# Nanobody design against a CENP-V/GFA domain-containing protein

The target was the CENP-V/GFA domain-containing protein of *Fibularhizoctonia psychrophila*.

Target sequence: MKYKPHDMKDYGGSYQYPDFPLDSGITPSDPSFVPYHGNCQCKAVTYTAYLPSLSETAVEQCNCSICTSNGYLRAYAQIPDVVFHSGEDSLATYTFNRHQRLHKFCQRCGSSILVDRTGAGMADLWMNVRMFKDVDLNGLRYKVFDGKNLL

Starting nanobody, numbered sequentially along the chain: QVQLVESGGGSVQAGGSLRLSCVASGDISSINIMGWFRQAPGKEREGVAALIVSSGRTYYADSVKGRFTVSLDNAKNTVYLQMNSLKPEDTALYYCAAYVRRKDSDSPYPYDVYWGQGTQVTVSA

This is the structural model for those sequences.
Amino acid sequence: MKYKPHDMKDYGGSYQYPDFPLDSGITPSDPSFVPYHGNCQCKAVTYTAYLPSLSETAVEQCNCSICTSNGYLRAYAQIPDVVFHSGEDSLATYTFNRHQRLHKFCQRCGSSILVDRTGAGMADLWMNVRMFKDVDLNGLRYKVFDGKNLL
Amino acid sequence: QVQLVESGGGSVQAGGSLRLSCVASGDISSINIMGWFRQAPGKEREGVAALIVSSGRTYYADSVKGRFTVSLDNAKNTVYLQMNSLKPEDTALYYCAAYVRRKDSDSPYPYDVYWGQGTQVTVSA
């Protein structure tokens, strides 16, 4: 039996994911977008993000210091396509360097949730795919982004 | 291809109101999101408001919630930004943007974004 590196992503066999609503209460900006449910490790923060299916869309791996330190796997979502079900006010913000990217993390458990890019002149978010329920990280396509030269 | 033309900018005293318009033309049936952005001198461009065309659902930056309203007139292919209770810090060049779903499944980013030329808003004390 082959070892899969991401099978520990499910937090071991005893970890129970929080419940997610059957209806997120929003219509996504594109009807082809699919819901991804996410939560921080302590489950205080829960959300749904609508984006193109990760079976069809590459996930970005950035090699910059913050993405390397956090183990970030980036998927793009528009702000109106993300809905928080609990714990949005438990998110803390970290910025550095030019302070153009708002790194949101759970203030209780430290889980990296998303990056708000509005300070960099964009209107979107980097979602951390590591937080998504039921995603096989070994089954995804990855594109490397050379971010360490943009510090 | 989508073309966007903003209008309605101008000068107003603090506490006043302006309404910006953005007329879309070209392949407008492909637009999923209409957004308003602004850029003040010496600052980065920032998102102000957005509207999902299919549902009419809206989003606002915290700095403008309760003061600004985005709306769409489908018959005129025009998105509006109603700006009330204007403050000097609202002074900026305001841009309309249209988000069109990209067909290339290999790209991590799902949209092509089209921009208008911008319209100046100046709010005096």

All structures and binding outcomes here were computed, and none was measured.

## The CDR3 loop

The first mutant, S107→G + P110→L in the binder's CDR3, had a strongly negative predicted effect. S107 had only grazed target T57 and K143, while P110 had rested against target F33 and P52. No reliable pose emerged for the mutant. Adding glycine and removing proline both loosen a backbone, so the loop may have lost its shape, but neither edit was tested alone.

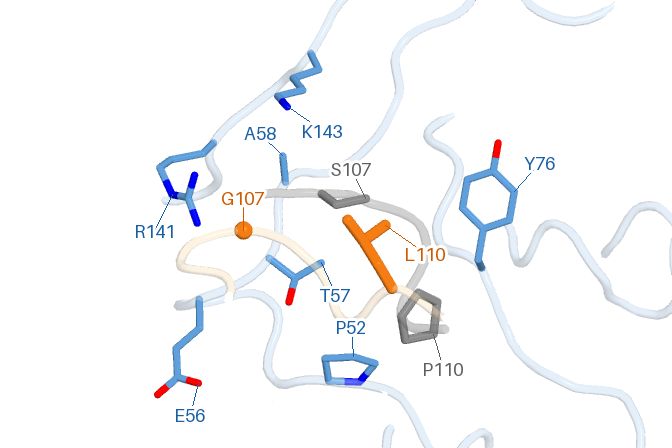
S107→G + P110→L overlaid on the earlier pose near target P52, T57 and K143, with old side chains gray, new ones orange and target residues blue. The close-ups each come from a single predicted structure, whose polar contacts are dashed; the text follows the consensus of the predictions, so the two can differ.

For Y99→F, also in CDR3, the predicted effect was negative. The tyrosine had lain against target Q78, and the mutant could not be placed with confidence. Phenylalanine keeps the ring and lacks only the hydroxyl, which suggests that this polar group mattered.

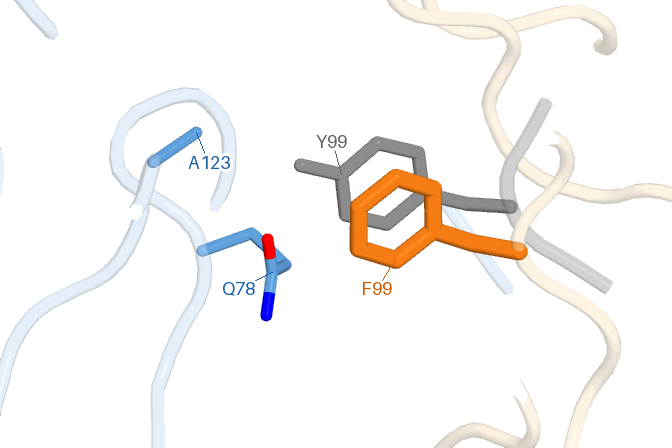
Y99→F beside target Q78 and A123.

P108→K produced a large negative predicted effect. This CDR3 proline had nestled against target E60, Y76 and K143, and its replacement left no dependable pose. Although lysine could in principle pair with E60, it may have suited the site less well than a compact ring that also restrains the loop.

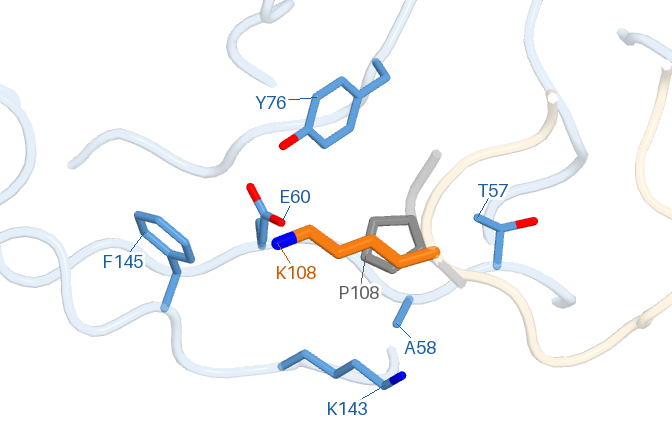
P108→K overlaid on the earlier pose, near target E60, Y76 and K143.

The predicted effect of S107→H was positive, and this mutant became the current lead. The serine had brushed target T57 and K143, whereas the histidine brushed only T57. Such marginal contacts did not explain the gain.

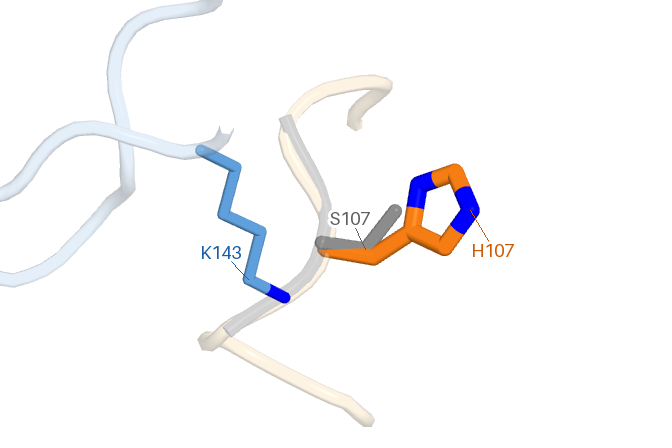
S107→H beside target K143.

## CDR2 and the neighboring CDR3 contacts

With S55→T in CDR2, the predicted effect was strongly negative. Threonine adds a methyl group, and it turned a glancing contact with target T27 into closer packing. Binder R101 also gained a hydrogen bond to target S32. These changes did not account for the setback, a reminder that added contacts need not improve a design.

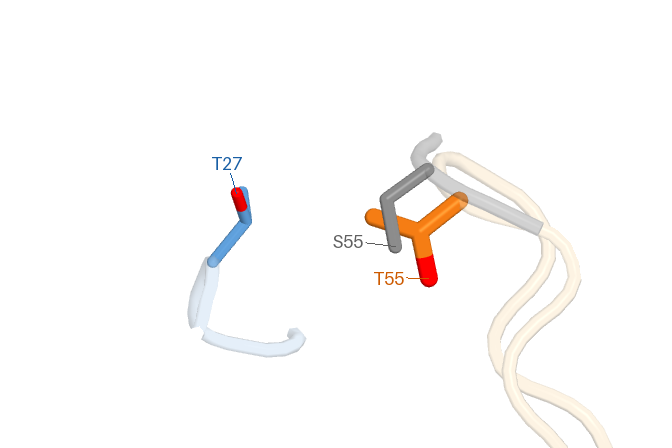
S55→T beside target T27.

S54→R + Y109→N had a positive predicted effect, and both edits were carried into the current lead. In CDR2, S54 had scarcely reached target T27 and P28, but the longer arginine hydrogen-bonded to the P28 backbone and lay against P31. In CDR3, asparagine kept the tyrosine's contact with target Y76 and its hydrogen bond to D124, giving up the packing against D124.

Elsewhere, binder I33, F37 and E44 gained contacts with target P80, T118 and L102, respectively. Hydrogen bonds from binder E44 to target Q100 and binder R45 to target G121 disappeared, as did the packing of binder R101 on target F33. The arginine's reach offered a plausible explanation for the gain, but the credit could not be divided between the edits.

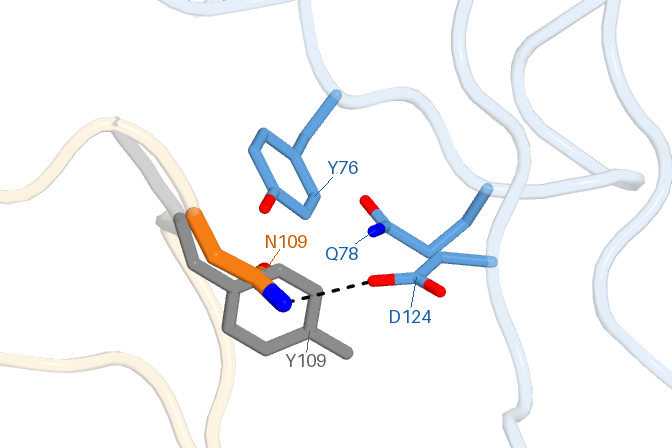
Y109→N beside target Y76, Q78 and D124.

Combining Y99→I + R101→V in CDR3 gave a strongly negative predicted effect. In the current lead, Y99 touched target Q78 and A123 and hydrogen-bonded to the A123 backbone; isoleucine kept only the Q78 contact. R101 had formed a salt bridge with target D30, while valine rested on F33 instead. Binder F37 and R45 also lost their contacts with target T118, and binder P110 left F33, although binder Y111 gained target Y76 and A77. Losing the polar interactions probably hurt, though the share of each edit was unknown.

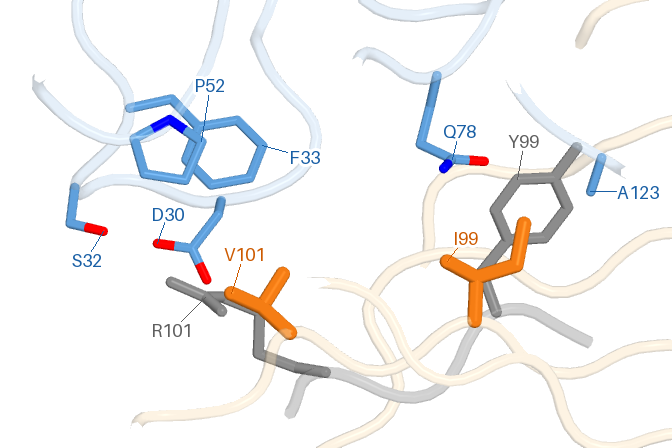
Y99→I + R101→V near target D30, F33, Q78 and A123.

For A50→W in CDR2, the predicted effect was positive, and the tryptophan joined the current lead. Alanine had reached only target P80, whereas the broad indole ring covered both I79 and P80, plausibly burying more of this hydrophobic helical patch. Binder R101 also regained target F33 and hydrogen-bonded to S32, while binder E44 lost target L102.

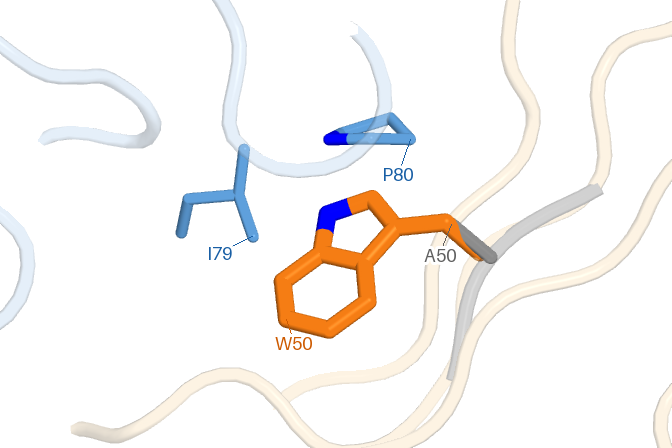
A50→W beside target I79 and P80.

## Around target F33, Y76 and P80

The CDR3 pair R101→N + P108→I had a large negative predicted effect. N101 still touched target D30 and F33, but a neutral hydrogen bond replaced the D30 salt bridge, and the bond to S32 vanished. I108 kept the proline's contacts with target E60 and Y76 and added A58. Farther away, binder N32 and R57 lost hydrogen bonds to target D30 and T27, respectively, and binder Y59 left target P80. The missing charge, an altered loop shape or both could have been responsible.

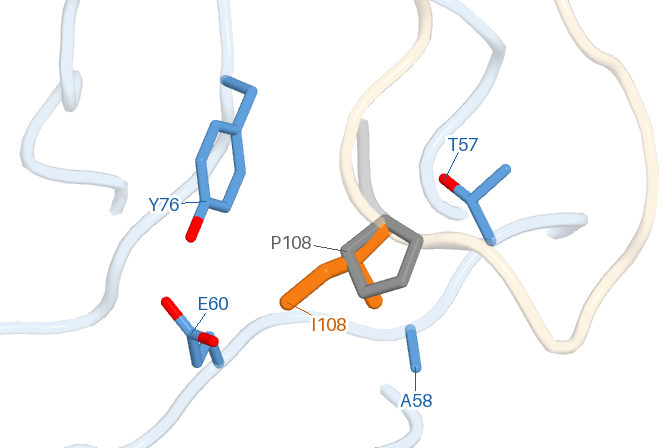
P108→I beside target T57, A58, E60 and Y76.

Y111→R in CDR3 was strongly negative in its predicted effect. The tyrosine had hydrogen-bonded to target S29 while lying against F33 and Q78, and the mutant yielded no trustworthy pose. Arginine can donate hydrogen bonds too, but its flexible, charged side chain was probably a poor substitute for the aromatic ring.

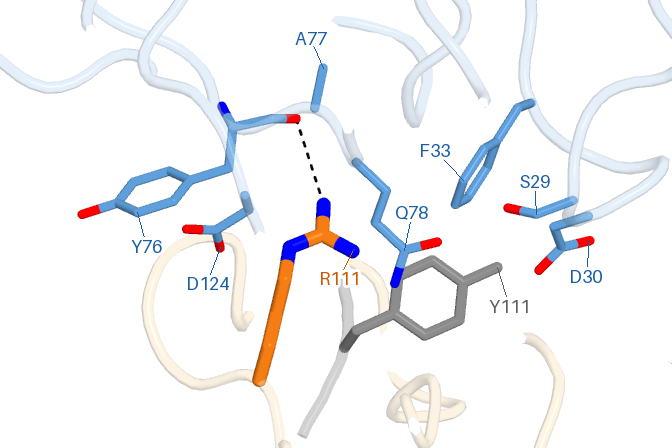
Y111→R near target S29, F33 and Q78.

The predicted effect of W50→Y in CDR2 was essentially neutral, and the current lead kept tryptophan. Tyrosine covered target I79 and P80 as tryptophan had, suggesting that either aromatic ring supplied enough surface for this patch.

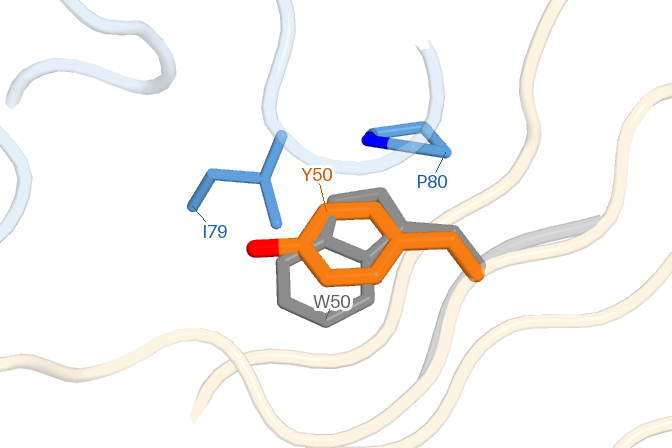
W50→Y beside target I79 and P80.

For P108→N + P110→Y, the predicted effect was sharply negative. Both CDR3 prolines were removed, P108 from against target E60 and Y76, and P110 from against F33 and P52. No confident placement was found. Lost rigidity or disrupted packing would fit this result, without showing which edit mattered more.

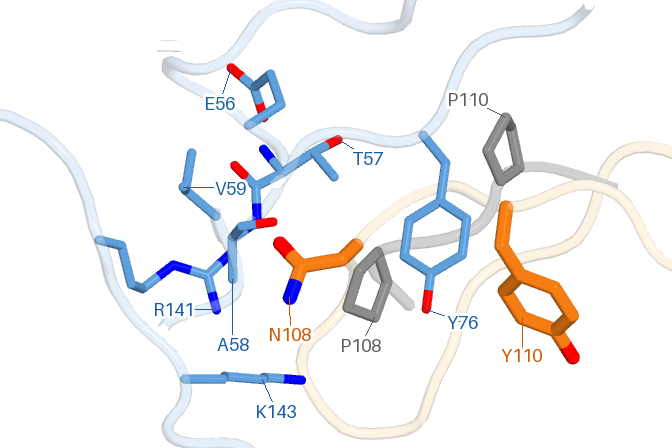
P108→N + P110→Y overlaid on the earlier pose, near target T57, A58 and Y76.

R101→K in CDR3 had a roughly neutral predicted effect and was not carried forward. Lysine preserved the salt bridge to target D30 and the packing on D30 and F33. The hydrogen bond to target S32 was lost, as was that between binder R54 and target P28. Together with the valine and asparagine mutants, this suggested that a long, positively charged side chain was what counted.

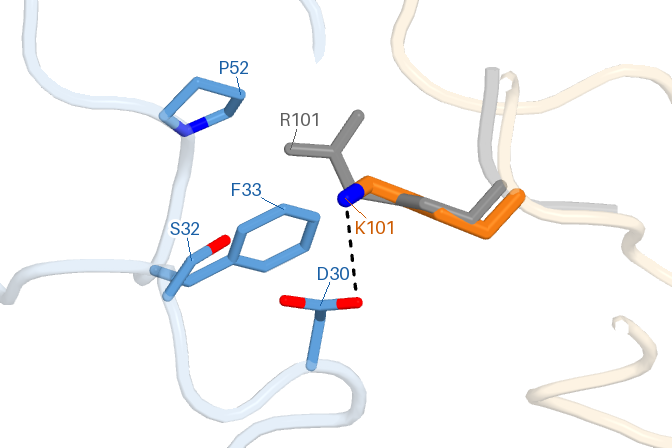
R101→K near target D30, S32 and F33.

## Polar contacts in CDR3 and CDR1

N109→D in CDR3 brought a large negative predicted effect. The asparagine had touched target Y76 and hydrogen-bonded to D124, and the mutant had no reliable pose. Aspartate is nearly the same shape but lacks the side-chain donor and would put a negative charge next to D124. This likely explained why tyrosine and asparagine, both neutral donors, were accommodated while aspartate was not.

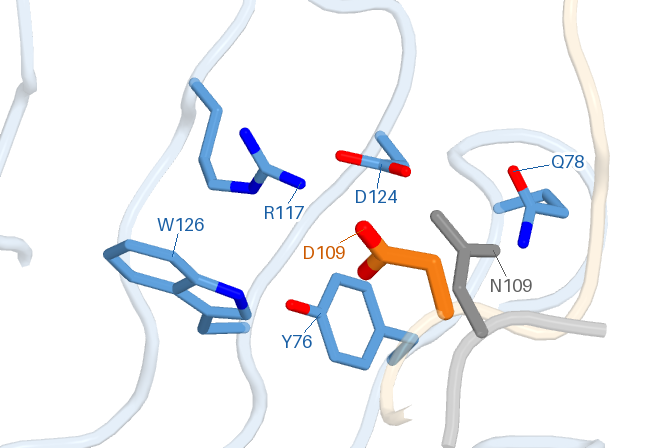
N109→D overlaid on the earlier pose, near target Y76, R117 and D124.

With D106→Q in CDR3, the predicted effect was close to neutral, leaving the current lead unchanged. The aspartate had formed a salt bridge with target R141 in the starting design, but by now it only skimmed E56, R141 and K143. Glutamine skimmed E56 and R141, so the charge appeared to contribute little in this setting.

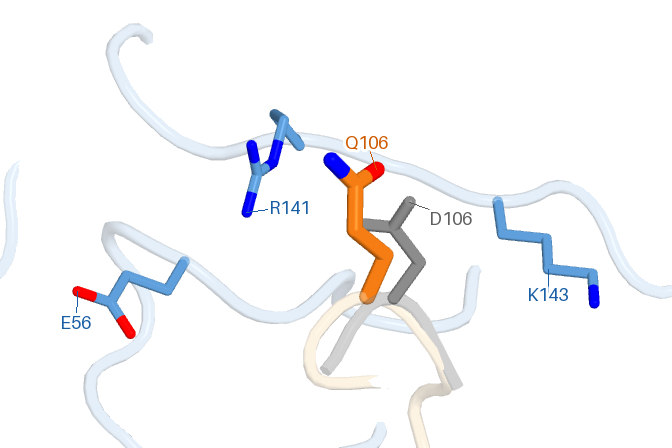
D106→Q near target E56, R141 and K143.

N32→L + P108→F had a strongly negative predicted effect. In CDR1, N32 had hydrogen-bonded to target D30 and the S29 backbone, which a leucine side chain cannot do. In CDR3, a bulky ring replaced the proline that lay against target E60 and Y76. The mutant could not be positioned reliably, and either edit might have been the cause.

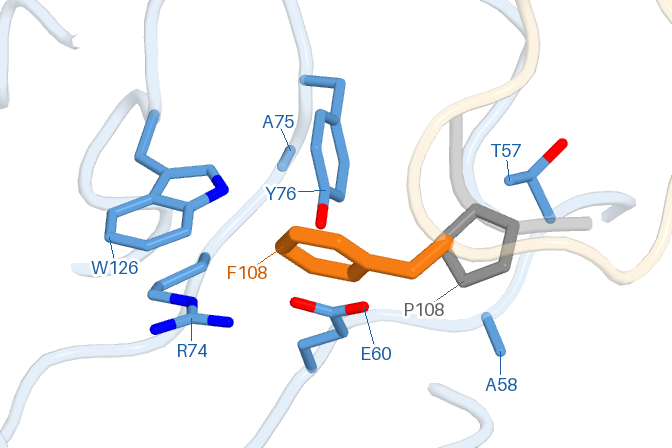
P108→F overlaid on the earlier pose, near target E60, R74 and Y76.

## What this target wants from a binder

The best design overall carried A50→W + S54→R + S107→H + Y109→N. Its predicted improvement over the start was large, and its interface was modelled with confidence.

Final sequence: QVQLVESGGGSVQAGGSLRLSCVASGDISSINIMGWFRQAPGKEREGVAWLIVRSGRTYYADSVKGRFTVSLDNAKNTVYLQMNSLKPEDTALYYCAAYVRRKDSDHPNPYDVYWGQGTQVTVSA

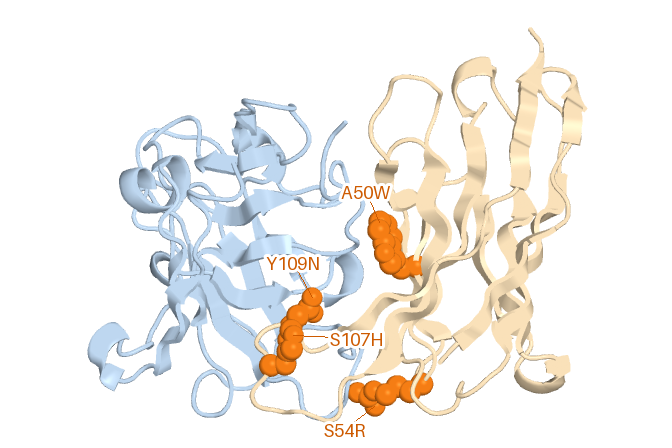
The whole final complex, with the target pale blue, the binder pale orange and side chains that differ from the start as orange spheres.

The predictions favored an aromatic residue, tryptophan or tyrosine, at binder position 50, covering target I79 and P80 alongside binder I33, I52 and Y59. At the target loop from P28 to F33, they favored a long positive side chain at binder position 101 to pair with D30, and tyrosine at 111 for both packing and hydrogen bonding. Binder N32 and R54 added hydrogen bonds there, although neither was changed alone.

Elsewhere in CDR3, the predictions favored tyrosine with its hydroxyl at 99, near target Q78 and A123, and a neutral hydrogen-bond donor at 109, facing target D124. Histidine was preferred to serine at 107 for unclear reasons, while 106 tolerated glutamine. Every mutant lacking binder P108 or P110 fared much worse, though only P108 was replaced on its own.

The predictions argued against removing those prolines, placing a negative charge at 109, dropping the positive charge at 101, replacing either tyrosine at 99 or 111, and enlarging binder S55 to threonine.